The target is a FecR domain-containing protein from Hyphomicrobiales.

Target sequence: MPNRTWITRFVVDRRGFFYAAIGAILPALKIRPASAAEEVGSVQEVKGDAFAEAEGRRRNLQRSAPLFLKDIVATGPDARLVLHLGSATTLQLGSSARLTIDRFLVNVGGDITLQSGPILFDRSEDAAPVDMQFHGSFGLIAVRGTRFFAGPSAGVFGVFVARGAVTVSAAGTEVVVRAGEGTNIPLMGGAPSAPTPWGAERIRNAMQSVQ

Starting minibinder: QEEIEEERREERRLAREARALAKELLAAGKITPQEYENVKKLMKKKQQGPKMYREMLAQLRNIAAQ

Predicted structure:
């Protein structure tokens, strides 16, 4: 854009010669409305390799790194990643996980495409609930103010709820998974099983995969 | 950038294998036509990362072994 590089040295502007210089002085350093307005969260902790992809480019993630709408966030083998989205939502990714932050609005909720888990989602009990949807090859997980696990578990894709309840929809079947229960999707794109309590060992293994 | 291209090549390879195996399983009566169409739909998705495709292929291989 010629205005950004070549015109700042002299360009007059909409109202007169003196006002354009003021605008040219400020924008480059402090004001980036689109970038600041679209930052949806940040990295809280990282162990091992984690990265984000945007516009065909990959960047490594470290503690405090910002996250933006449409970022594809991924973890390497043996990695652990903890994200904050807004002030009240934590998302933990285990090894070889991948997701896209399709939409997130602090007061409304959002949409996440979960390409692969494992993940652990947690919305603070102290915060007002918001509606989140997780889309993927497993189907749809609809949540409101929960703590839940989604990803590989016991040889299948599993969804386990630690607090609250989620709705899992796939292949024309919908189940409500409540605290202490989980559901299985043995073939991606197939129906979720009737929710049942998970045994302590399975819960422990799922939590260790993201912590 | 080369790491992203390697992942995309691996994704395409895995997707082809999964579609081929699903077609064989359909012909053998081990999956339904609806399941086969769902596999095809999922294998057309892009930028999923290789792990999703590996998991699908593993699921299909488990069915094949039954």
């Amino acid at each position: 854009m010629p205005n950004r590089t070549w015109i700042t040295r002299f360009v007059v502007d909409r109202r007169g010669f003196f006002y354009a210089a003021i605008g040219a002085i400020l924008p480059a350093l402090k004001i980036r409305p689109a970038s600041a307005a679209e930052e949806v969260g940040s990295v809280q902790e990282v162990k091992g390799d984690a990265f984000a992809e945007a516009e065909g480019r990959r960047r490594n993630l470290q503690r405090s790194a910002p996250l933006f709408l449409k970022d594809i966030v991924a973890t390497g083998p043996d990695a652990r990643l903890v994200l904050h989205l807004g002030s009240a939502t934590t998302l933990q990714l285990g090894s070889s996980a991948r997701l896209t932050i399709d939409r997130f609005l602090v007061n409304v909720g959002g949409d996440i495409t979960l390409q692969s888990g494992p993940i652990l989602f947690d919305r603070s009990e102290d915060a007002a609930p918001v509606d989140m949807q997780f889309h993927g090859s497993f189907g749809l997980i609809a949540v409101r103010g929960t703590r839940f696990f989604a990803g590989p578990s016991a040889g299948v894709f599993g969804v386990f709820v630690a607090r609250g309840a989620v709705t899992v929809s796939a292949a024309g079947t919908e189940v409500v998974v409540r605290a202490g229960e989980g559901t299985n999707i043995p073939l991606m794109g197939g129906a979720p099983s009737a929710p049942t309590p998970w045994g302590a060992e399975r819960i422990r293994n799922a939590m260790q995969s993201v912590q | 950038q080369e790491e992203i291209e390697e992942e995309r090549r691996e994704e395409r390879r895995l997707a082809r294998e999964a579609r081929a195996l699903a077609k064989e399983l359909l012909a053998a009566g081990k999956i339904t036509p609806q399941e086969y169409e769902n596999v095809k739909k999922l294998m057309k998705k892009k930028q999923q990362g290789p792990k999703m495709y590996r998991e699908m292929l593993a699921q299909l291989r488990n069915i094949a072994a039954q």

All structures and effects on binding described here come from computation, not from experiments.

## Q48->L

With Q48->L, the binder is predicted to bind more weakly than the starting design. Its loop residue Q48 rests against target Q115, so a polar side chain may suit this spot better than leucine. The mutant cannot be placed reliably, which leaves that explanation tentative.

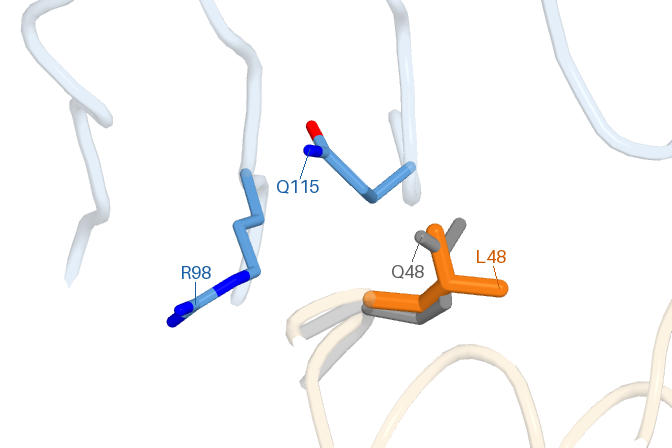
Q48->L near target R98 and Q115, with the old side chain gray, the new one orange and target residues blue. Throughout, dashed lines are the polar contacts of just the one model drawn; some don't hold up in repeat predictions, and the text doesn't count them.

## Q1->F and N38->R

Predicted affinity decreases when Q1->F and N38->R are combined. The binder's N-terminal Q1 only grazes target G56, R57 and R58, while N38 in helix 2 brushes target G189. Both replacements add bulk, but there is no dependable model of the complex, and neither can be blamed alone.

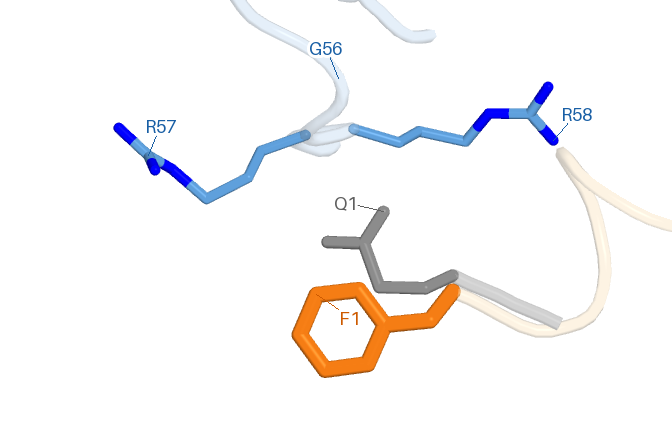
Q1->F, overlaid on the earlier pose, beside target G56, R57 and R58.

## Q1->S and Q47->N

The mutant carrying Q1->S and Q47->N is predicted to bind more tightly than the start. Serine keeps only a faint contact with target G56. In the binder's loop, N47 retains the backbone hydrogen bond to target R98 and adds packing against target I72. The shorter amide may fit better, although the two mutations share the credit. Both are carried forward.

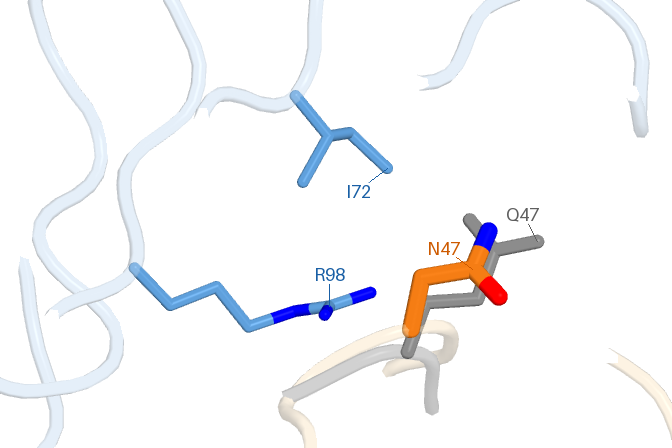
Q47->N with target I72 and R98.

## N38->H and E55->H

Pairing N38->H with E55->H sharply decreases predicted affinity relative to the best design so far. Binder N38 now packs against target G189 and hydrogen-bonds to its backbone, while E55 in helix 3 skims target P152 and M188. A histidine ring might not reproduce the asparagine's geometry, but the mutant's placement is uncertain and either change could be responsible.

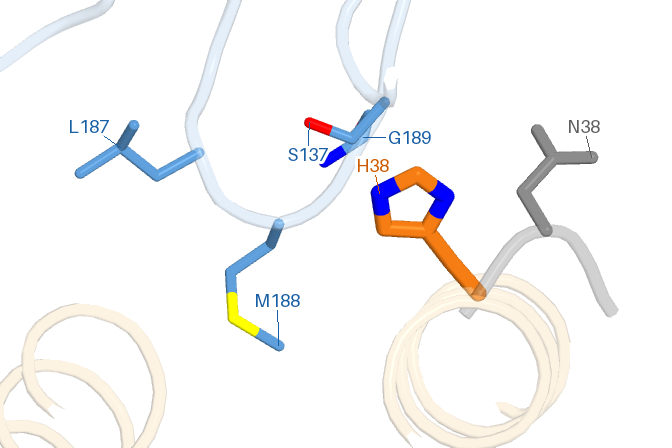
N38->H among target S137, L187, M188 and G189.

## E7->L

The E7->L mutant is predicted to bind much more weakly. E7, in binder helix 1, forms a salt bridge with target R58 while lying near the like-charged target E53. Leucine removes both attraction and repulsion. No trustworthy pose emerges, but the result suggests that the salt bridge outweighs the unfavorable neighbor.

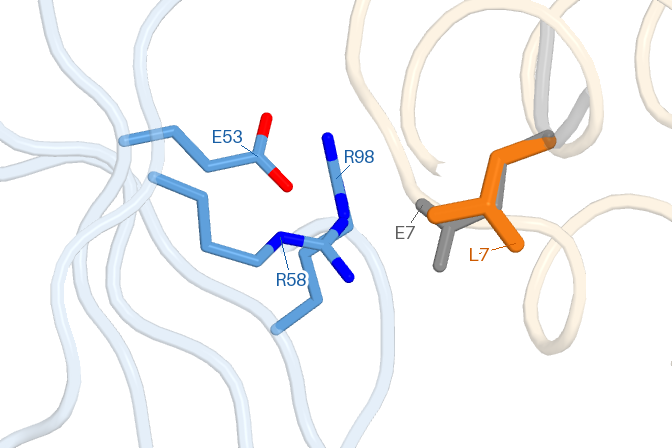
E7->L, overlaid on the earlier pose, with target E53, R58 and R98.

## E35->D and I63->M

Together, E35->D and I63->M decrease predicted affinity. Binder E35 in helix 2 and I63 in helix 3 both lean on target L187. Aspartate has less reach and methionine is more flexible, so either might loosen that packing, though the model is too uncertain to show it.

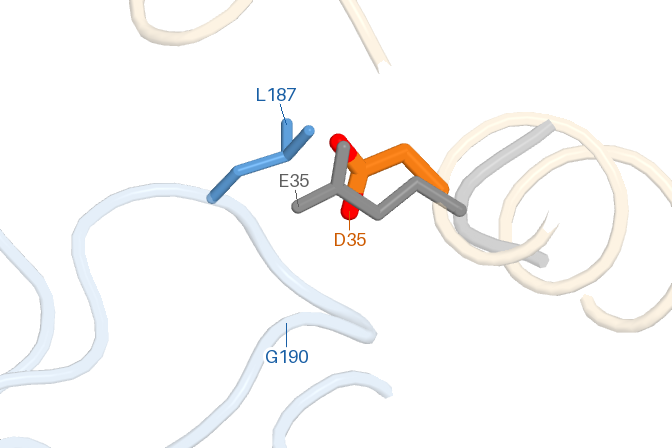
E35->D, overlaid on the earlier pose, near target L187 and G190.

## M56->F

M56->F gives a binder that is predicted to bind more weakly. In helix 3, methionine contacts target M188, whereas phenylalanine reaches both L187 and M188. Meanwhile, binder N38 loses its packing against target G189. The rigid ring may gain its extra contact at the expense of the fit along this target loop.

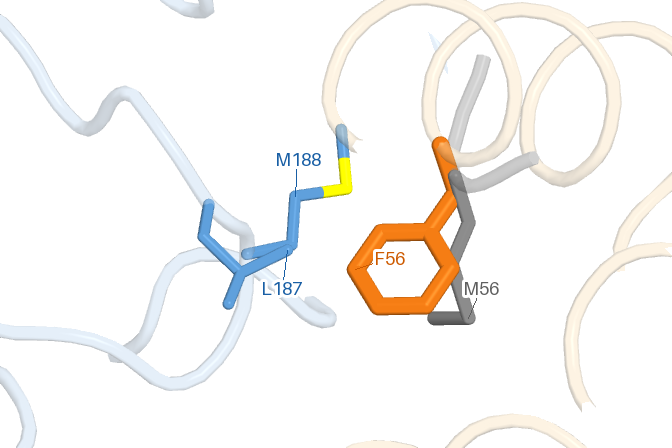
M56->F beside target L187 and M188.

## E7->Q and N47->Y

Predicted affinity decreases greatly with E7->Q plus N47->Y. Neutral glutamine cannot keep the salt bridge to target R58, and tyrosine puts a large ring where binder N47 meets target I72 and R98. The new contacts cannot be assigned with confidence. Charge loss would agree with the E7->L result, but tyrosine may contribute too.

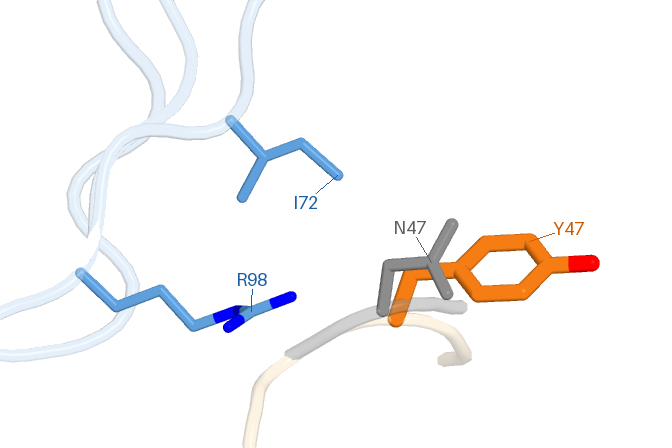
N47->Y with target I72 and R98.

## K51->N

With K51->N, the binder is predicted to bind much more tightly. This helix 3 position switches from packing against target S116 to target S96. Binder E55 now contacts S116 and hydrogen-bonds to the backbone of target G117, while binder V39 gains packing against target L187.

Some contacts disappear: binder I4 with target R57, binder M52 with target M188, and binder N47's backbone hydrogen bond to target R98. Plausibly, replacing the long, charged lysine with a compact amide lets its neighbors settle more favorably. K51->N joins Q1->S and Q47->N in the best design so far.

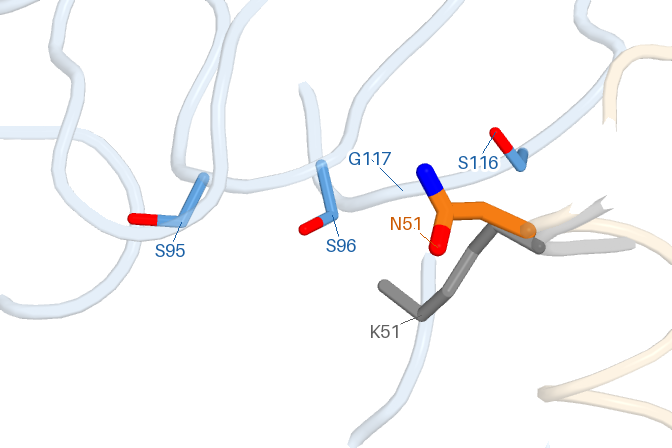
K51->N among target S95, S96, S116 and G117.

## M52->L and E55->W

Combining M52->L and E55->W in helix 3 causes a large decrease in predicted affinity. Methionine packs against target Q115, which leucine hardly reaches. Tryptophan keeps target P152 and adds V156, F157 and L187, but gives up glutamate's contact with S116 and hydrogen bond to G117.

The binder also shifts. It gains contacts, including a backbone hydrogen bond between its S1 and target G56, but its E35 and V39 leave target L187 and its N38 loses the hydrogen bond to target G189. The new contacts apparently fail to compensate, though the two mutations cannot be separated.

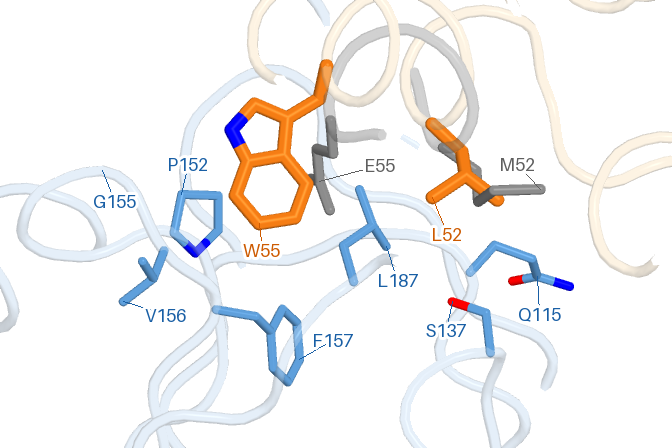
E55->W and M52->L with target Q115, S137, P152, V156, F157 and L187.

## L42->S

L42->S is predicted to make binding far weaker. Leucine in binder helix 2 sits against target S137 and M188, whereas serine only grazes S137. Binder E55 also loses its hydrogen bond to target G117. Although binder I4 and N47 recover earlier contacts, position 42 appears to need nonpolar bulk.

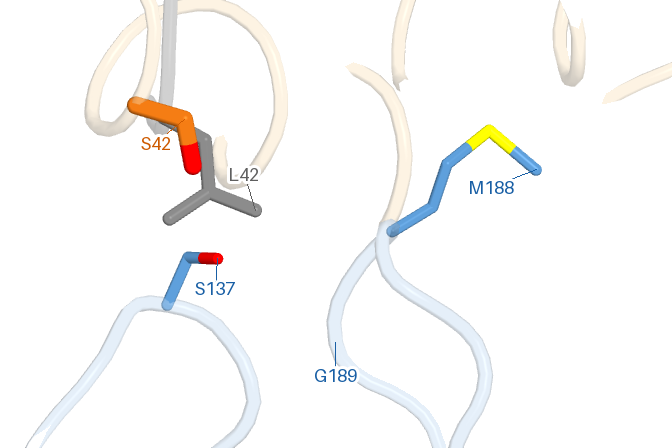
L42->S near target S137, M188 and G189.

## L42->I

Predicted affinity increases with L42->I. Isoleucine preserves the packing against target S137 and M188, and binder loop residue K45 gains a hydrogen bond to S137. Branching closer to the backbone may adjust the fit without sacrificing hydrophobic volume. This mutation is kept in the best design so far.

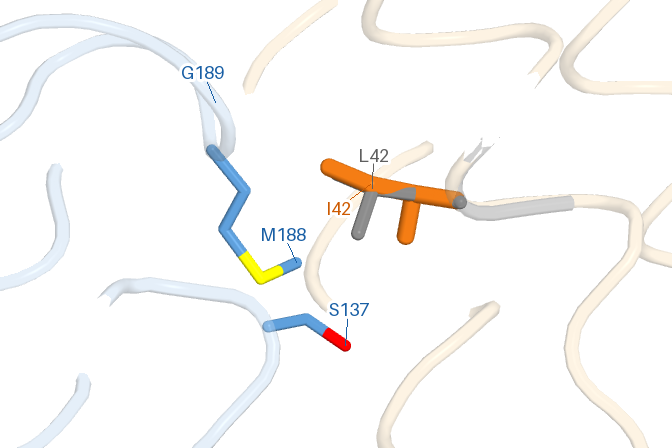
L42->I near target S137, M188 and G189.

## N38->Q

The N38->Q mutant is predicted to bind more weakly. Glutamine still touches target G189 but no longer hydrogen-bonds to its backbone, probably because the extra methylene misplaces the amide. Binder I4 also loses target G56, and binder E55 loses its interactions with target S116 and G117.

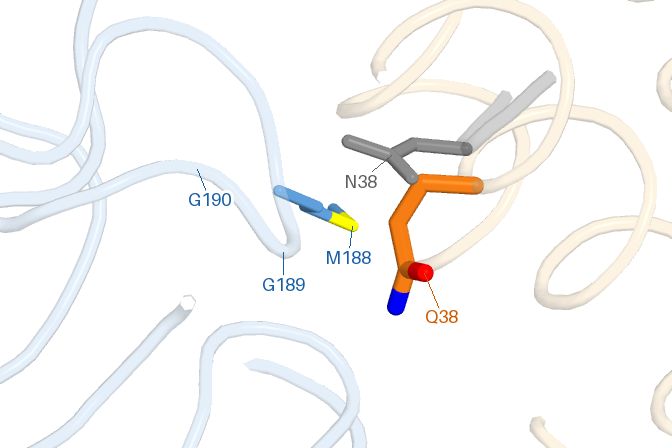
N38->Q beside target M188, G189 and G190.

## I42->V

I42->V decreases predicted affinity. Valine keeps the contact with target S137 but loses M188. It branches like isoleucine and is one carbon smaller, which suggests that reach matters here as well as shape.

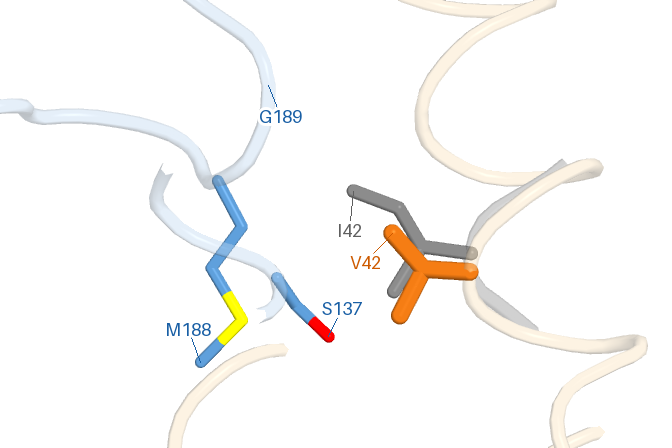
I42->V near target S137, M188 and G189.

## S1->L and G49->E

With S1->L and G49->E, the binder is predicted to bind much more weakly. Its S1 and G49 make only glancing contacts with target G56 and R98, respectively, and the mutant has no reliable pose, so contacts do not explain the drop. The binder's loop may need glycine's small size or backbone freedom, but that mutation is not tested alone.

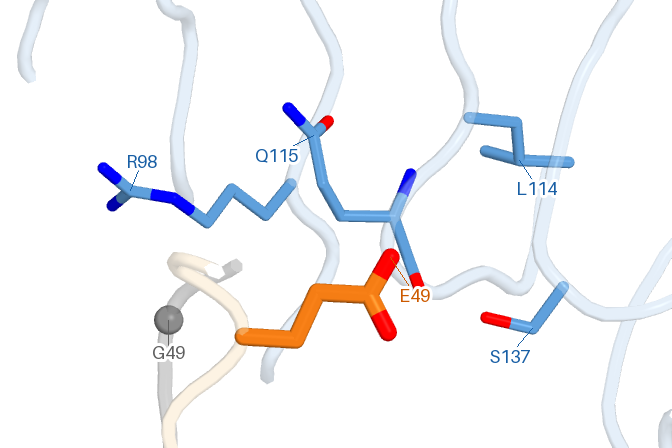
G49->E among target R98, L114, Q115 and S137.

## N62->Q

Predicted affinity is essentially unchanged by N62->Q. The longer side chain in helix 3 turns a light touch on target G155 into packing, while binder Q59 stops packing against target M188. These effects may cancel, and N62 is retained.

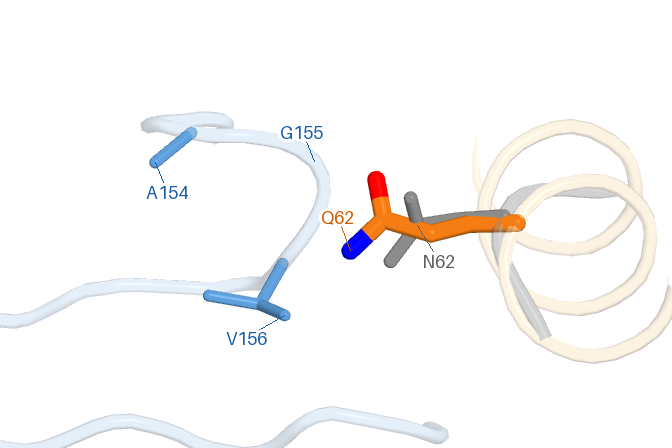
N62->Q beside target A154, G155 and V156.

## The resulting design and what the target favors

The best design overall carries Q1->S, L42->I, Q47->N and K51->N. It is predicted to bind much more tightly than the start, with a confidently modelled interface.

Final sequence: SEEIEEERREERRLAREARALAKELLAAGKITPQEYENVKKIMKKKNQGPNMYREMLAQLRNIAAQ

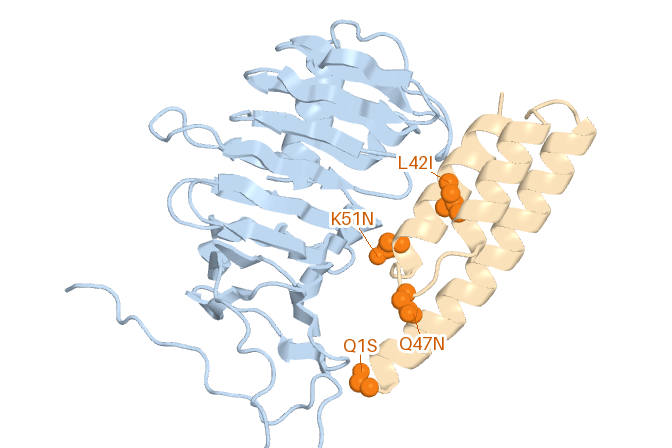
The final complex, with the target pale blue, the binder pale orange and side chains that differ from the start as orange spheres.

The predictions favor close packing around target L187 and M188, supplied by binder E35, V39, I42, M52, M56, Q59, L60 and I63. Position 42 does best with isoleucine, ahead of leucine and the smaller valine or serine.

Among the binder's polar positions, they favor short amides at 38 and 51, facing target G189 and S96, and a negative charge at 7 to pair with target R58. Binder K45, Q48 and E55 add hydrogen bonds to target S137, R98 and G117, respectively. S1 and N47 are supported only as a pair.

The predictions argue against neutralizing binder E7, shrinking position 42, lengthening N38 or putting leucine at 48. Aromatic replacements also fare poorly, alone at 56 and in double mutants at 47 and 55, even where they add contacts.